Student: Which surface does this nanobody cover on its target, a putative zinc ribbon domain-containing protein from Eubacteriales?

Target: MDMMEMKDMKICQSCGMPMKEDQFGTNADGSKNDTYCCYCYKDGEFAQNCTMEEMADFCAPFEVEGGRSKTVEEAKEGLMTYFSTLLRWKEK

Starting binder: QVQLQESGGGLVQAGGSLRLSCAASGNTSGINNNGWYRQAPGKEREFVAAIKFGVRTAYADSVKGRFTISRDNAKNTVYLQMNSLKPEDTAVYYCASGFGTYWGQGTQVTVSS

Here is the predicted structure of the unmutated complex.
Amino acid sequence: MDMMEMKDMKICQSCGMPMKEDQFGTNADGSKNDTYCCYCYKDGEFAQNCTMEEMADFCAPFEVEGGRSKTVEEAKEGLMTYFSTLLRWKEK
Amino acid sequence: QVQLQESGGGLVQAGGSLRLSCAASGNTSGINNNGWYRQAPGKEREFVAAIKFGVRTAYADSVKGRFTISRDNAKNTVYLQMNSLKPEDTAVYYCASGFGTYWGQGTQVTVSS
């Protein structure tokens, strides 16, 4: 996937994942939801009731593996800031 | 509700291998984000390995090159292949799913010198 494709992709407003159409979540009526990915949102509900901090803790090692952060602690801080801009977490 | 059941733990000599399994049952939709954690006596639980979106992996530095996480989607089962085991790997190993929402009961791994 190149940078142009990622630039055009919708971003999951729960976990920050760029979504292909087959990765969209589902609404209660079974239709596609293009706000949240299929790993976060199914049948009109979030698939898990984690906190933003728990999500950041889980995702932090992947930021280190991807080279975007040097340490898990740095990654978590950046993720907490980034997630706070996403629709699921904004009011918190 | 998701239930997670770890298996494959046991006693092994240093340098040996074990394969842990974590089978998920119940409402398994959305559980493609899985991790393995471990806790040794008197220590805090620590991250070992995780798989995100069913394909992306991350490992703690202490296990890189020795441990491999994988997932069999048809069986709703996550694996941790542990090679070149060291006494320092002795711990209770827990699997987690749903970005850390669901946890198993743990399986003991003991590595003797």
């Amino acid at each position: 996937m190149d940078m142009m494709e990622m630039k055009d992709m919708k971003i999951c407003q729960s976990c920050g994942m760029p979504m292909k159409e087959d990765q969209f979540g589902t609404n209660a009526d079974g239709s596609k939801n293009d706000t949240y990915c299929c790993y976060c949102y199914k049948d009109g509900e979030f698939a898990q009731n984690c906190t933003m901090e728990e999500m950041a803790d889980f995702c932090a090692p992947f930021e280190v593996e991807g080279g975007r952060s040097k340490t898990v602690e740095e990654a978590k801080e950046g993720l907490m800031t980034y997630f706070s801009t996403l629709l699921r977490w904004k009011e918190k | 509700q998701v239930q997670l059941q770890e298996s494959g733990g046991g006693l092994v000599q240093a340098g040996g291998s074990l394969r842990l399994s974590c089978a998920a049952s119940g409402n398994t939709s959305g559980i493609n984000n899985n991790g393995w954690y471990r806790q040794a006596p008197g220590k805090e639980r620590e991250f070992v390995a995780a798989i995100k979106f069913g394909v992306r992996t991350a490992y703690a530095d202490s296990v890189k090159g020795r441990f491999t996480i994988s997932r069999d989607n048809a069986k709703n089962t996550v694996y941790l292949q542990m090679n070149s085991l060291k006494p320092e790997d002795t711990a209770v190993y827990y699997c987690a799913s749903g970005f850390g929402t669901y946890w198993g009961q743990g399986t003991q791994v003991t590595v003797s010198s």

Tutor: It covers a helical face bearing target Phe58, Pro61, Phe62 and Glu65, and loops bearing Met17, Tyr39 and Gln48. Numbering is sequential along each chain, not by an antibody scheme. All structures and outcomes here are computed, with no experimental confirmation.

Student: Does binding rise after F53K and G98R in the binder?

Tutor: No, it is predicted to fall sharply. Binder Phe53, in CDR2, lies against target Cys15, Met17 and Tyr39, while Gly98, in CDR3, grazes target Gln48. The mutant has no reliable placement. Lysine may suit that greasy patch poorly, but arginine's bulk could also be responsible.

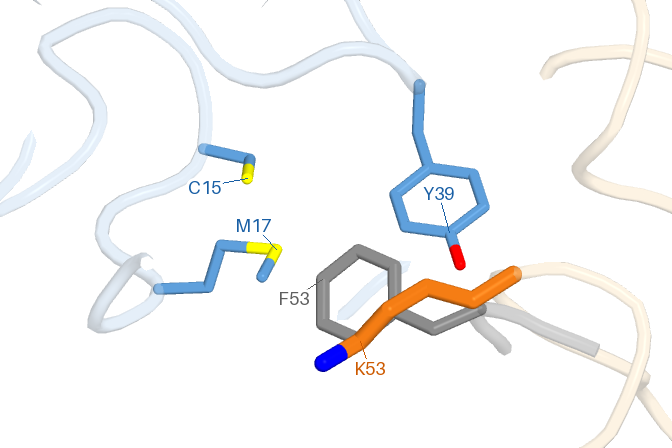
F53K beside target Cys15, Met17 and Tyr39, with the old side chain gray, the new one orange and target residues blue. Throughout, dashed lines are the polar contacts of just the one model drawn; the description keeps to bonds found in a majority of the models.

Student: Is A50V with Y59F harmful or helpful to the complex?

Tutor: Very harmful, in the prediction. In CDR2, Ala50 rests on target Phe58 and Phe62, and Tyr59 hardly reaches target Glu65. No convincing complex forms, perhaps because branched valine needs more room than those rings leave.

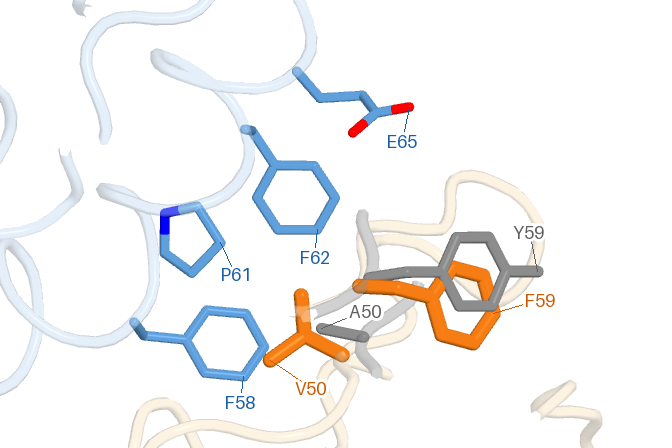
A50V and Y59F near target Phe58, Pro61, Phe62 and Glu65.

Student: Are F53R, G98L, F99I and T101A together harmful or helpful?

Tutor: Harmful, apparently, with a large predicted loss. In CDR3, Phe99 meets target Cys40, Gln48, Met55 and Phe58, whereas isoleucine reaches only Gln48 and Cys50. Binder Arg53 loses target Cys15, and binder Ala101 loses target Gln48. Target Phe58 gains binder Leu98 but loses binder Ala50. Removing the aromatic rings plausibly costs hydrophobic packing.

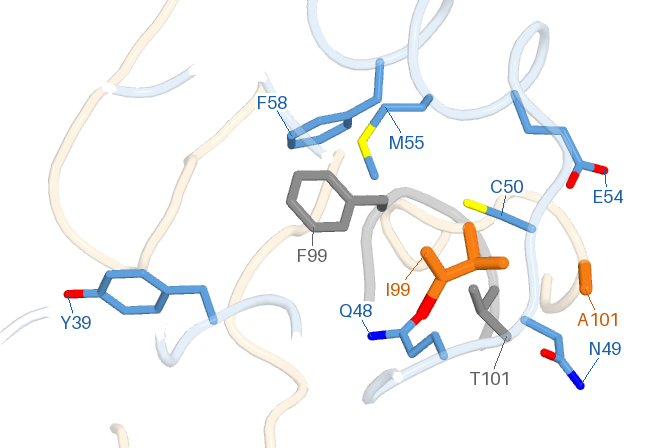
F99I and T101A near target Gln48, Cys50, Met55 and Phe58.

Student: Should a mutant with N33A, G35H, Y59D and G98P bind worse than the best design so far?

Tutor: Yes, it is predicted to be far worse. CDR1 Asn33 leans on target Phe58, which binder Gly35 skims; the other two positions touch the target only lightly. The mutant cannot be placed confidently, so its contacts offer no explanation.

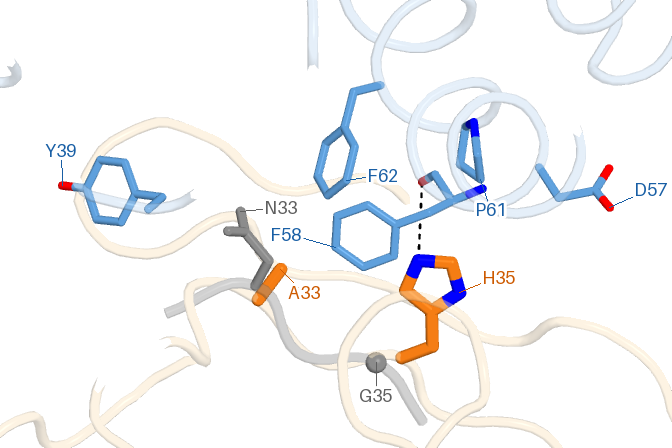
G35H and N33A near target Tyr39, Phe58 and Pro61.

Student: Would G35E with A58F make it bind any differently?

Tutor: Yes, much more weakly, as modelled. Binder Ala58, in CDR2, fits against target Pro61, Phe62 and Glu65, and binder Gly35 sits by target Phe58. Both replacements enlarge tiny residues, so crowding may be why no dependable arrangement emerges.

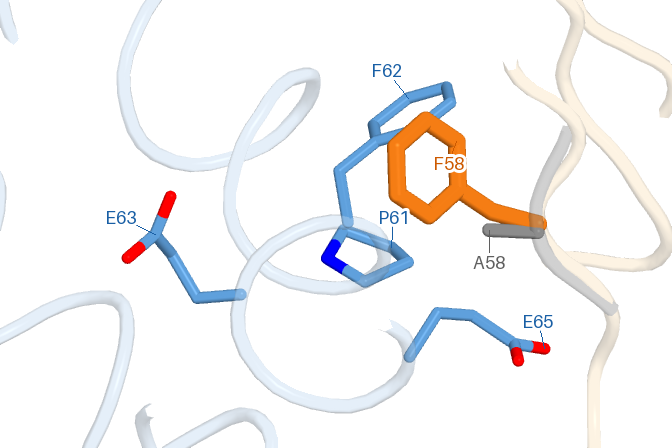
A58F, laid onto the earlier design's pose, near target Pro61, Phe62 and Glu65.

Student: Quick check on N34D with K52P: gain, loss, or wash?

Tutor: A large predicted loss. Binder Lys52, in CDR2, lies across target Phe58 and Phe62, while CDR1 Asn34 just brushes the former. The mutant's position is uncertain. Proline removes lysine's long hydrocarbon stem and may distort the loop.

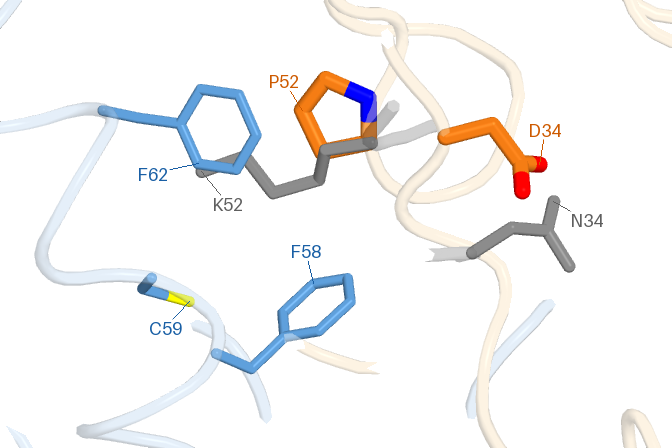
K52P and N34D near target Phe58, Cys59 and Phe62.

Student: Does binding rise after G100L?

Tutor: Yes, predicted binding rises. Gly100, in CDR3, has no steady contact, whereas leucine settles against target Asp57 and Phe58, probably covering exposed nonpolar surface. Binder Ser29 also gains a hydrogen bond to target Lys42. This becomes the best design so far.

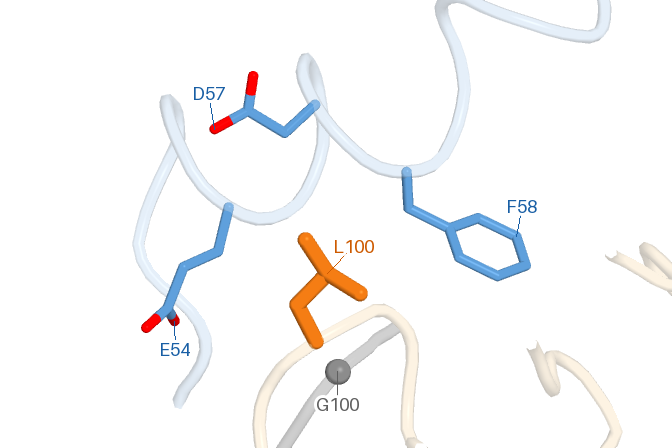
G100L near target Glu54, Asp57 and Phe58.

Student: On that design, is L100P harmful or helpful to the complex?

Tutor: Harmful, by a wide computed margin. Proline gives up leucine's contacts with target Asp57 and Phe58 and makes no lasting ones of its own. Its rigid backbone may also suit CDR3 badly. Leu100 stays.

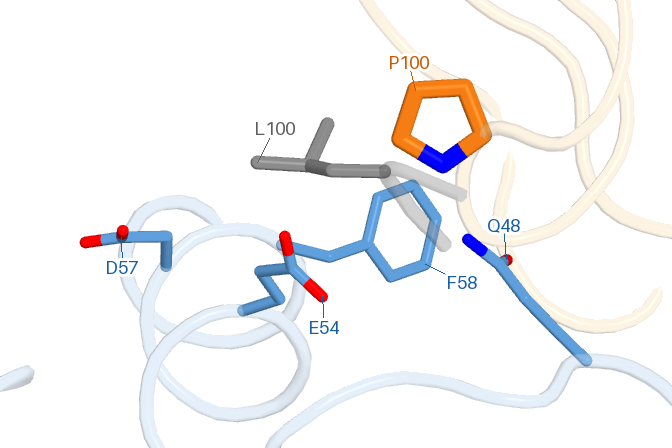
L100P near target Gln48, Glu54, Asp57 and Phe58.

Student: Is G30S with R56N harmful or helpful?

Tutor: Helpful, the prediction suggests. In CDR1, Gly30 grazes target Tyr39 and Gln48, and serine grazes Tyr39 and Ala47. In CDR2, Asn56 rests on target Phe62 just as arginine does. These small shifts do not explain the gain, but both replacements are carried forward.

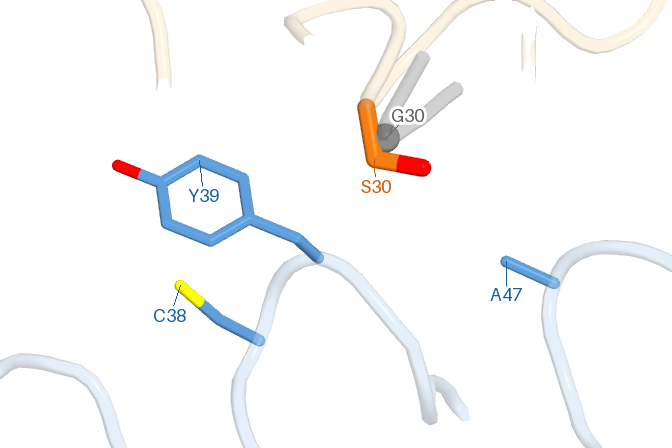
G30S near target Cys38, Tyr39 and Ala47.

Student: For deciding what to keep, should N32T, G35F, I51L and N56L bind worse than the best design so far?

Tutor: Yes, far worse is expected. Binder Asn32 touches target Tyr39, binder Asn56 touches target Phe62, and binder Gly35 and Ile51 skim target Phe58. The mutant finds no trustworthy fit. Bulk at binder position 35 is again a suspect, though not isolated.

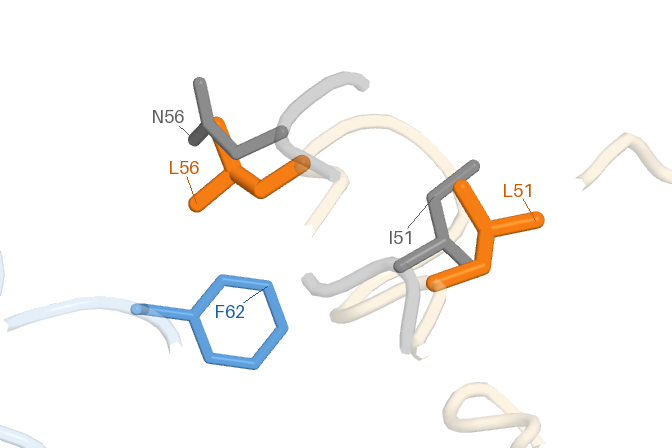
N56L and I51L near target Phe62.

Student: Would N34D, K52R, G54E and T101S change binding?

Tutor: Yes, the modelled binding is stronger. Binder Glu54 reaches target Tyr39, where glycine has no steady contact. Binder Ser101 keeps target Gln48 and adds a hydrogen bond to the Cys50 backbone. Binder Arg52 still lies across target Phe58 and Phe62, despite nearing the like charge of target Arg68, and binder Asp34 remains marginal.

CDR1 gains hydrogen bonds too, from Ser30 to target Ala47's backbone and from Asn32 to target Gln48 and Tyr39's backbone. This polar network may explain the gain, though no single replacement can be credited. All four are kept.

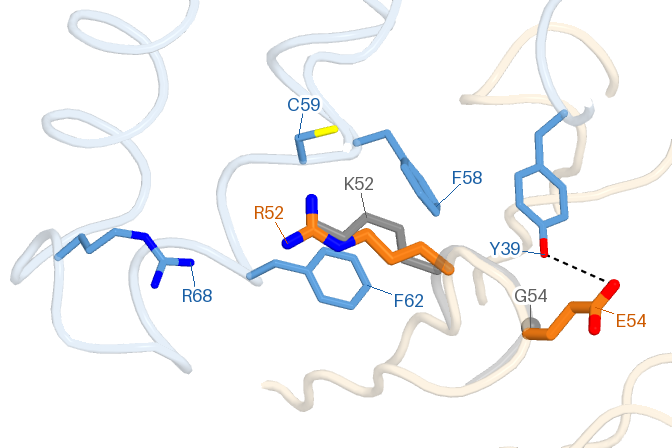
K52R and G54E near target Tyr39, Phe58, Phe62 and Arg68.

Student: Quick check on S101R: gain, loss, or wash?

Tutor: A heavy loss in predicted binding. Arginine leaves target Gln48 for Asn49 and Cys50, and the hydrogen bond moves from the backbone of Cys50 to that of Asn49. Binder Ser30 loses its bond to target Ala47, and binder Phe99 trades target Cys15 for Cys50. The long side chain seems to shift the surrounding fit.

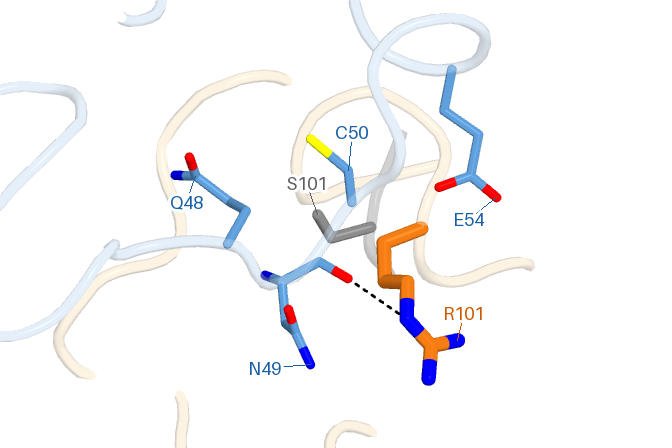
S101R near target Gln48, Asn49 and Cys50.

Student: Does binding rise after I31F, R52F, F53N and E54L?

Tutor: No, it falls in the prediction. Binder Phe52 adds target Cys15, Met17 and Cys59 to arginine's two aromatic partners, while binder Asn53 retains only target Tyr39. Binder Leu54 stays on that tyrosine, and position 31 still makes no steady contact. Elsewhere, binder Phe99 gains target Cys50 and binder Ser101 slips off target Gln48. Wider hydrophobic contact at one position does not ensure a better interface.

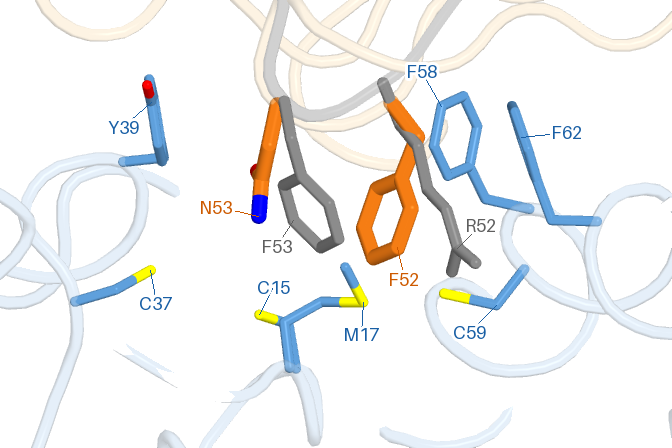
R52F and F53N near target Cys15, Met17, Tyr39, Phe58 and Phe62.

Student: Are N32E, G35Y, I51L and T57N harmful or helpful to the complex?

Tutor: They are predicted to be very harmful. Binder Asn32 hydrogen-bonds to target Tyr39 and Gln48, while the other three only skirt the helical face. No clear binding mode remains. Glutamate cannot donate hydrogen bonds as asparagine's amide does, and tyrosine may overfill position 35; either could matter.

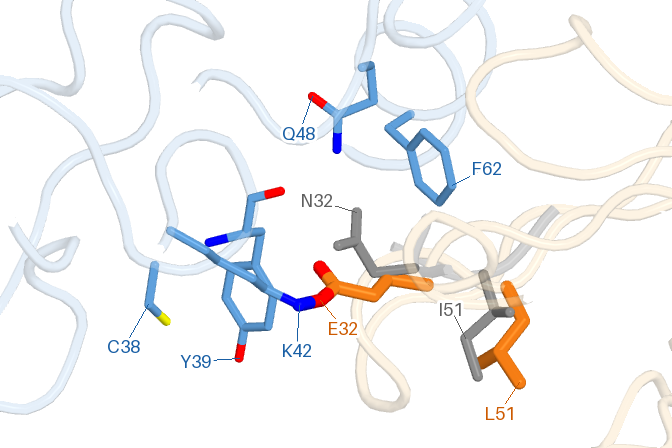
N32E and I51L near target Tyr39, Gln48 and Phe62.

Student: Are S30L, A50M, R52N and E54T harmful or helpful?

Tutor: Harmful, apparently, and severely so as computed. These binder positions supply hydrogen bonds to target Ala47 and Gln48 and packing against Phe58, Phe62 and Tyr39. The mutant has no credible docking, so the cause is unclear, although it again enlarges binder Ala50.

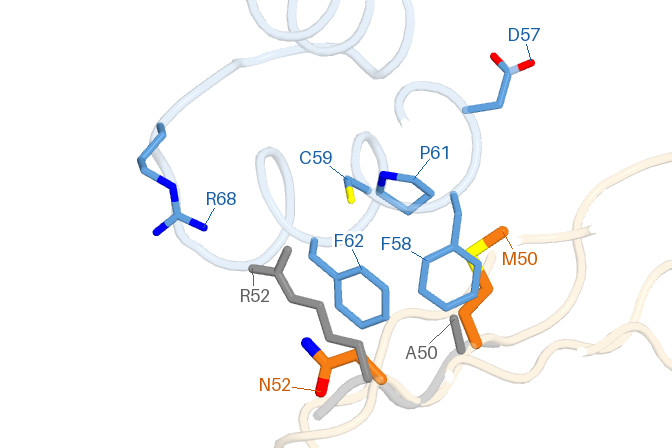
A50M and R52N near target Phe58, Phe62 and Arg68.

Student: Should S30K, R52Y, F99W and S101A bind worse than the best design so far?

Tutor: Yes, predicted binding is much worse. Both binder serines lose hydroxyls suited to bonding with the target backbone, at Ala47 and Cys50. Tryptophan may also be too large for binder Phe99's niche among target Cys15, Cys40, Gln48, Met55 and Phe58. With the mutant's placement unresolved, these remain guesses.

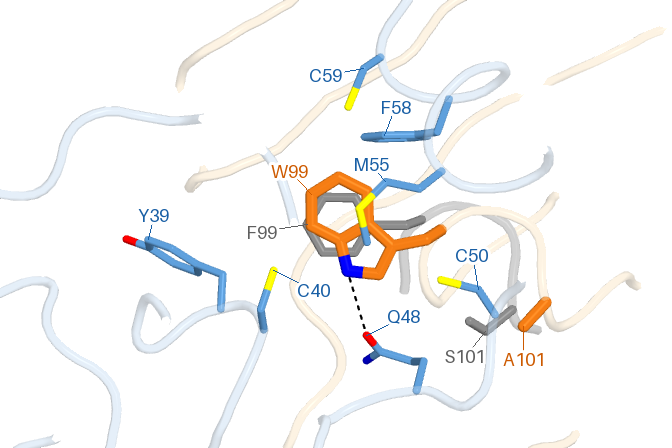
F99W and S101A near target Cys40, Gln48, Cys50, Met55 and Phe58.

Student: Would F53N with N56R make it bind any differently?

Tutor: No, predicted binding is essentially unchanged. Binder Asn53 gives up target Cys15 and Met17 but keeps Tyr39, adding a hydrogen bond through its own backbone. Binder Arg56 stays on target Phe62, near Arg68. Binder Arg52 escapes that like charge, touches target Cys59 and bonds to the Cys15 backbone, while binder Ser101 loses target Gln48. The changes may cancel, and neither replacement is kept.

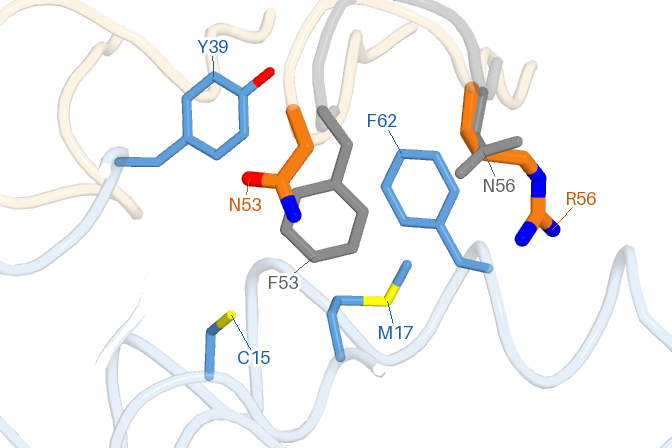
F53N and N56R near target Cys15, Met17, Tyr39 and Phe62.

Student: Quick check on I51V, R52H, E54M and F99Y: gain, loss, or wash?

Tutor: A large computed loss. Binder Tyr99 exchanges target Cys15 and Cys40 for Cys50 and Cys59, perhaps to accommodate its hydroxyl. Binder Met54 leaves target Tyr39 for Met17, which binder His52 also reaches, and binder Val51 stays peripheral. Binder Asn32 loses its bond to target Tyr39, and binder Ala58 and Ser101 lose target Glu65 and Gln48, respectively. The blame cannot be assigned to one replacement.

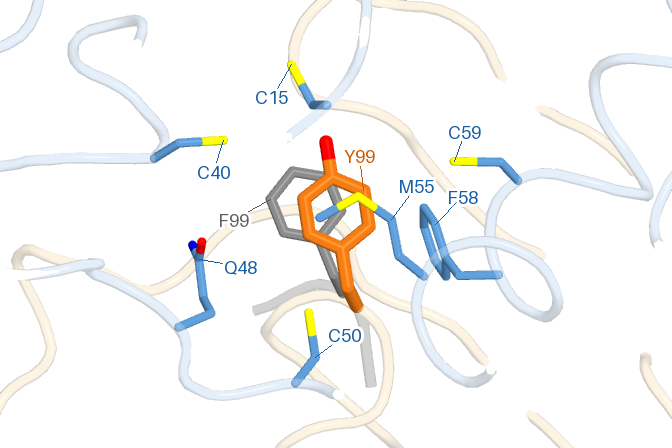
F99Y near target Cys15, Cys40, Cys50, Met55 and Phe58.

Student: Which design is best overall?

Tutor: The one carrying G30S, N34D, K52R, G54E, R56N, G100L and T101S. It is predicted to bind far better than the start, with a confidently modelled interface.

Its sequence is: QVQLQESGGGLVQAGGSLRLSCAASGNTSSINNDGWYRQAPGKEREFVAAIRFEVNTAYADSVKGRFTISRDNAKNTVYLQMNSLKPEDTAVYYCASGFLSYWGQGTQVTVSS

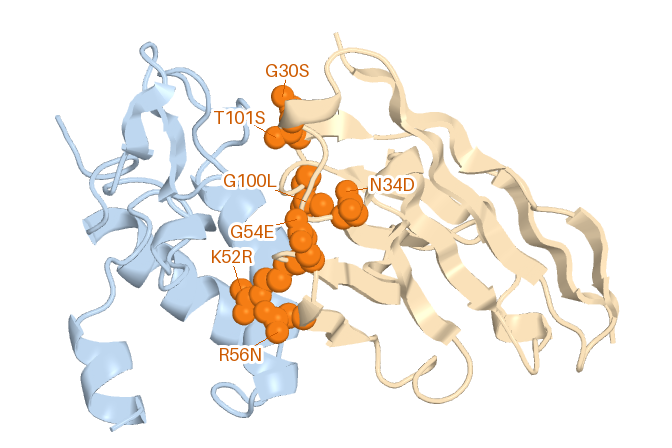
The whole final complex, with the target pale blue, the binder pale orange and side chains that differ from the start as orange spheres.

Student: What does this target want from a binder?

Tutor: The predictions favor nonpolar cover around target Phe58 and Phe62. On the binder, that means Phe99 in its sulfur-rich niche, a long side chain such as Arg52 across the rings, small alanines at 50 and 58, and Leu100, the only replacement shown to help on its own. Framework Phe47 rests on target Pro61, and framework Lys64 forms a salt bridge with target Glu65.

Along the target's loops, they favor compact hydrogen-bonding residues, namely binder Ser30, Asn32 and Ser101, with binder Phe53 and Glu54 against target Tyr39. Position 53 has some latitude, since asparagine is tolerated alongside Arg56.

They argue against proline at binder position 100 and arginine at 101. Less certainly, because these changes only appear in combinations, they also favor keeping Phe99 and avoiding larger residues at binder Gly35, Ala50 and Ala58.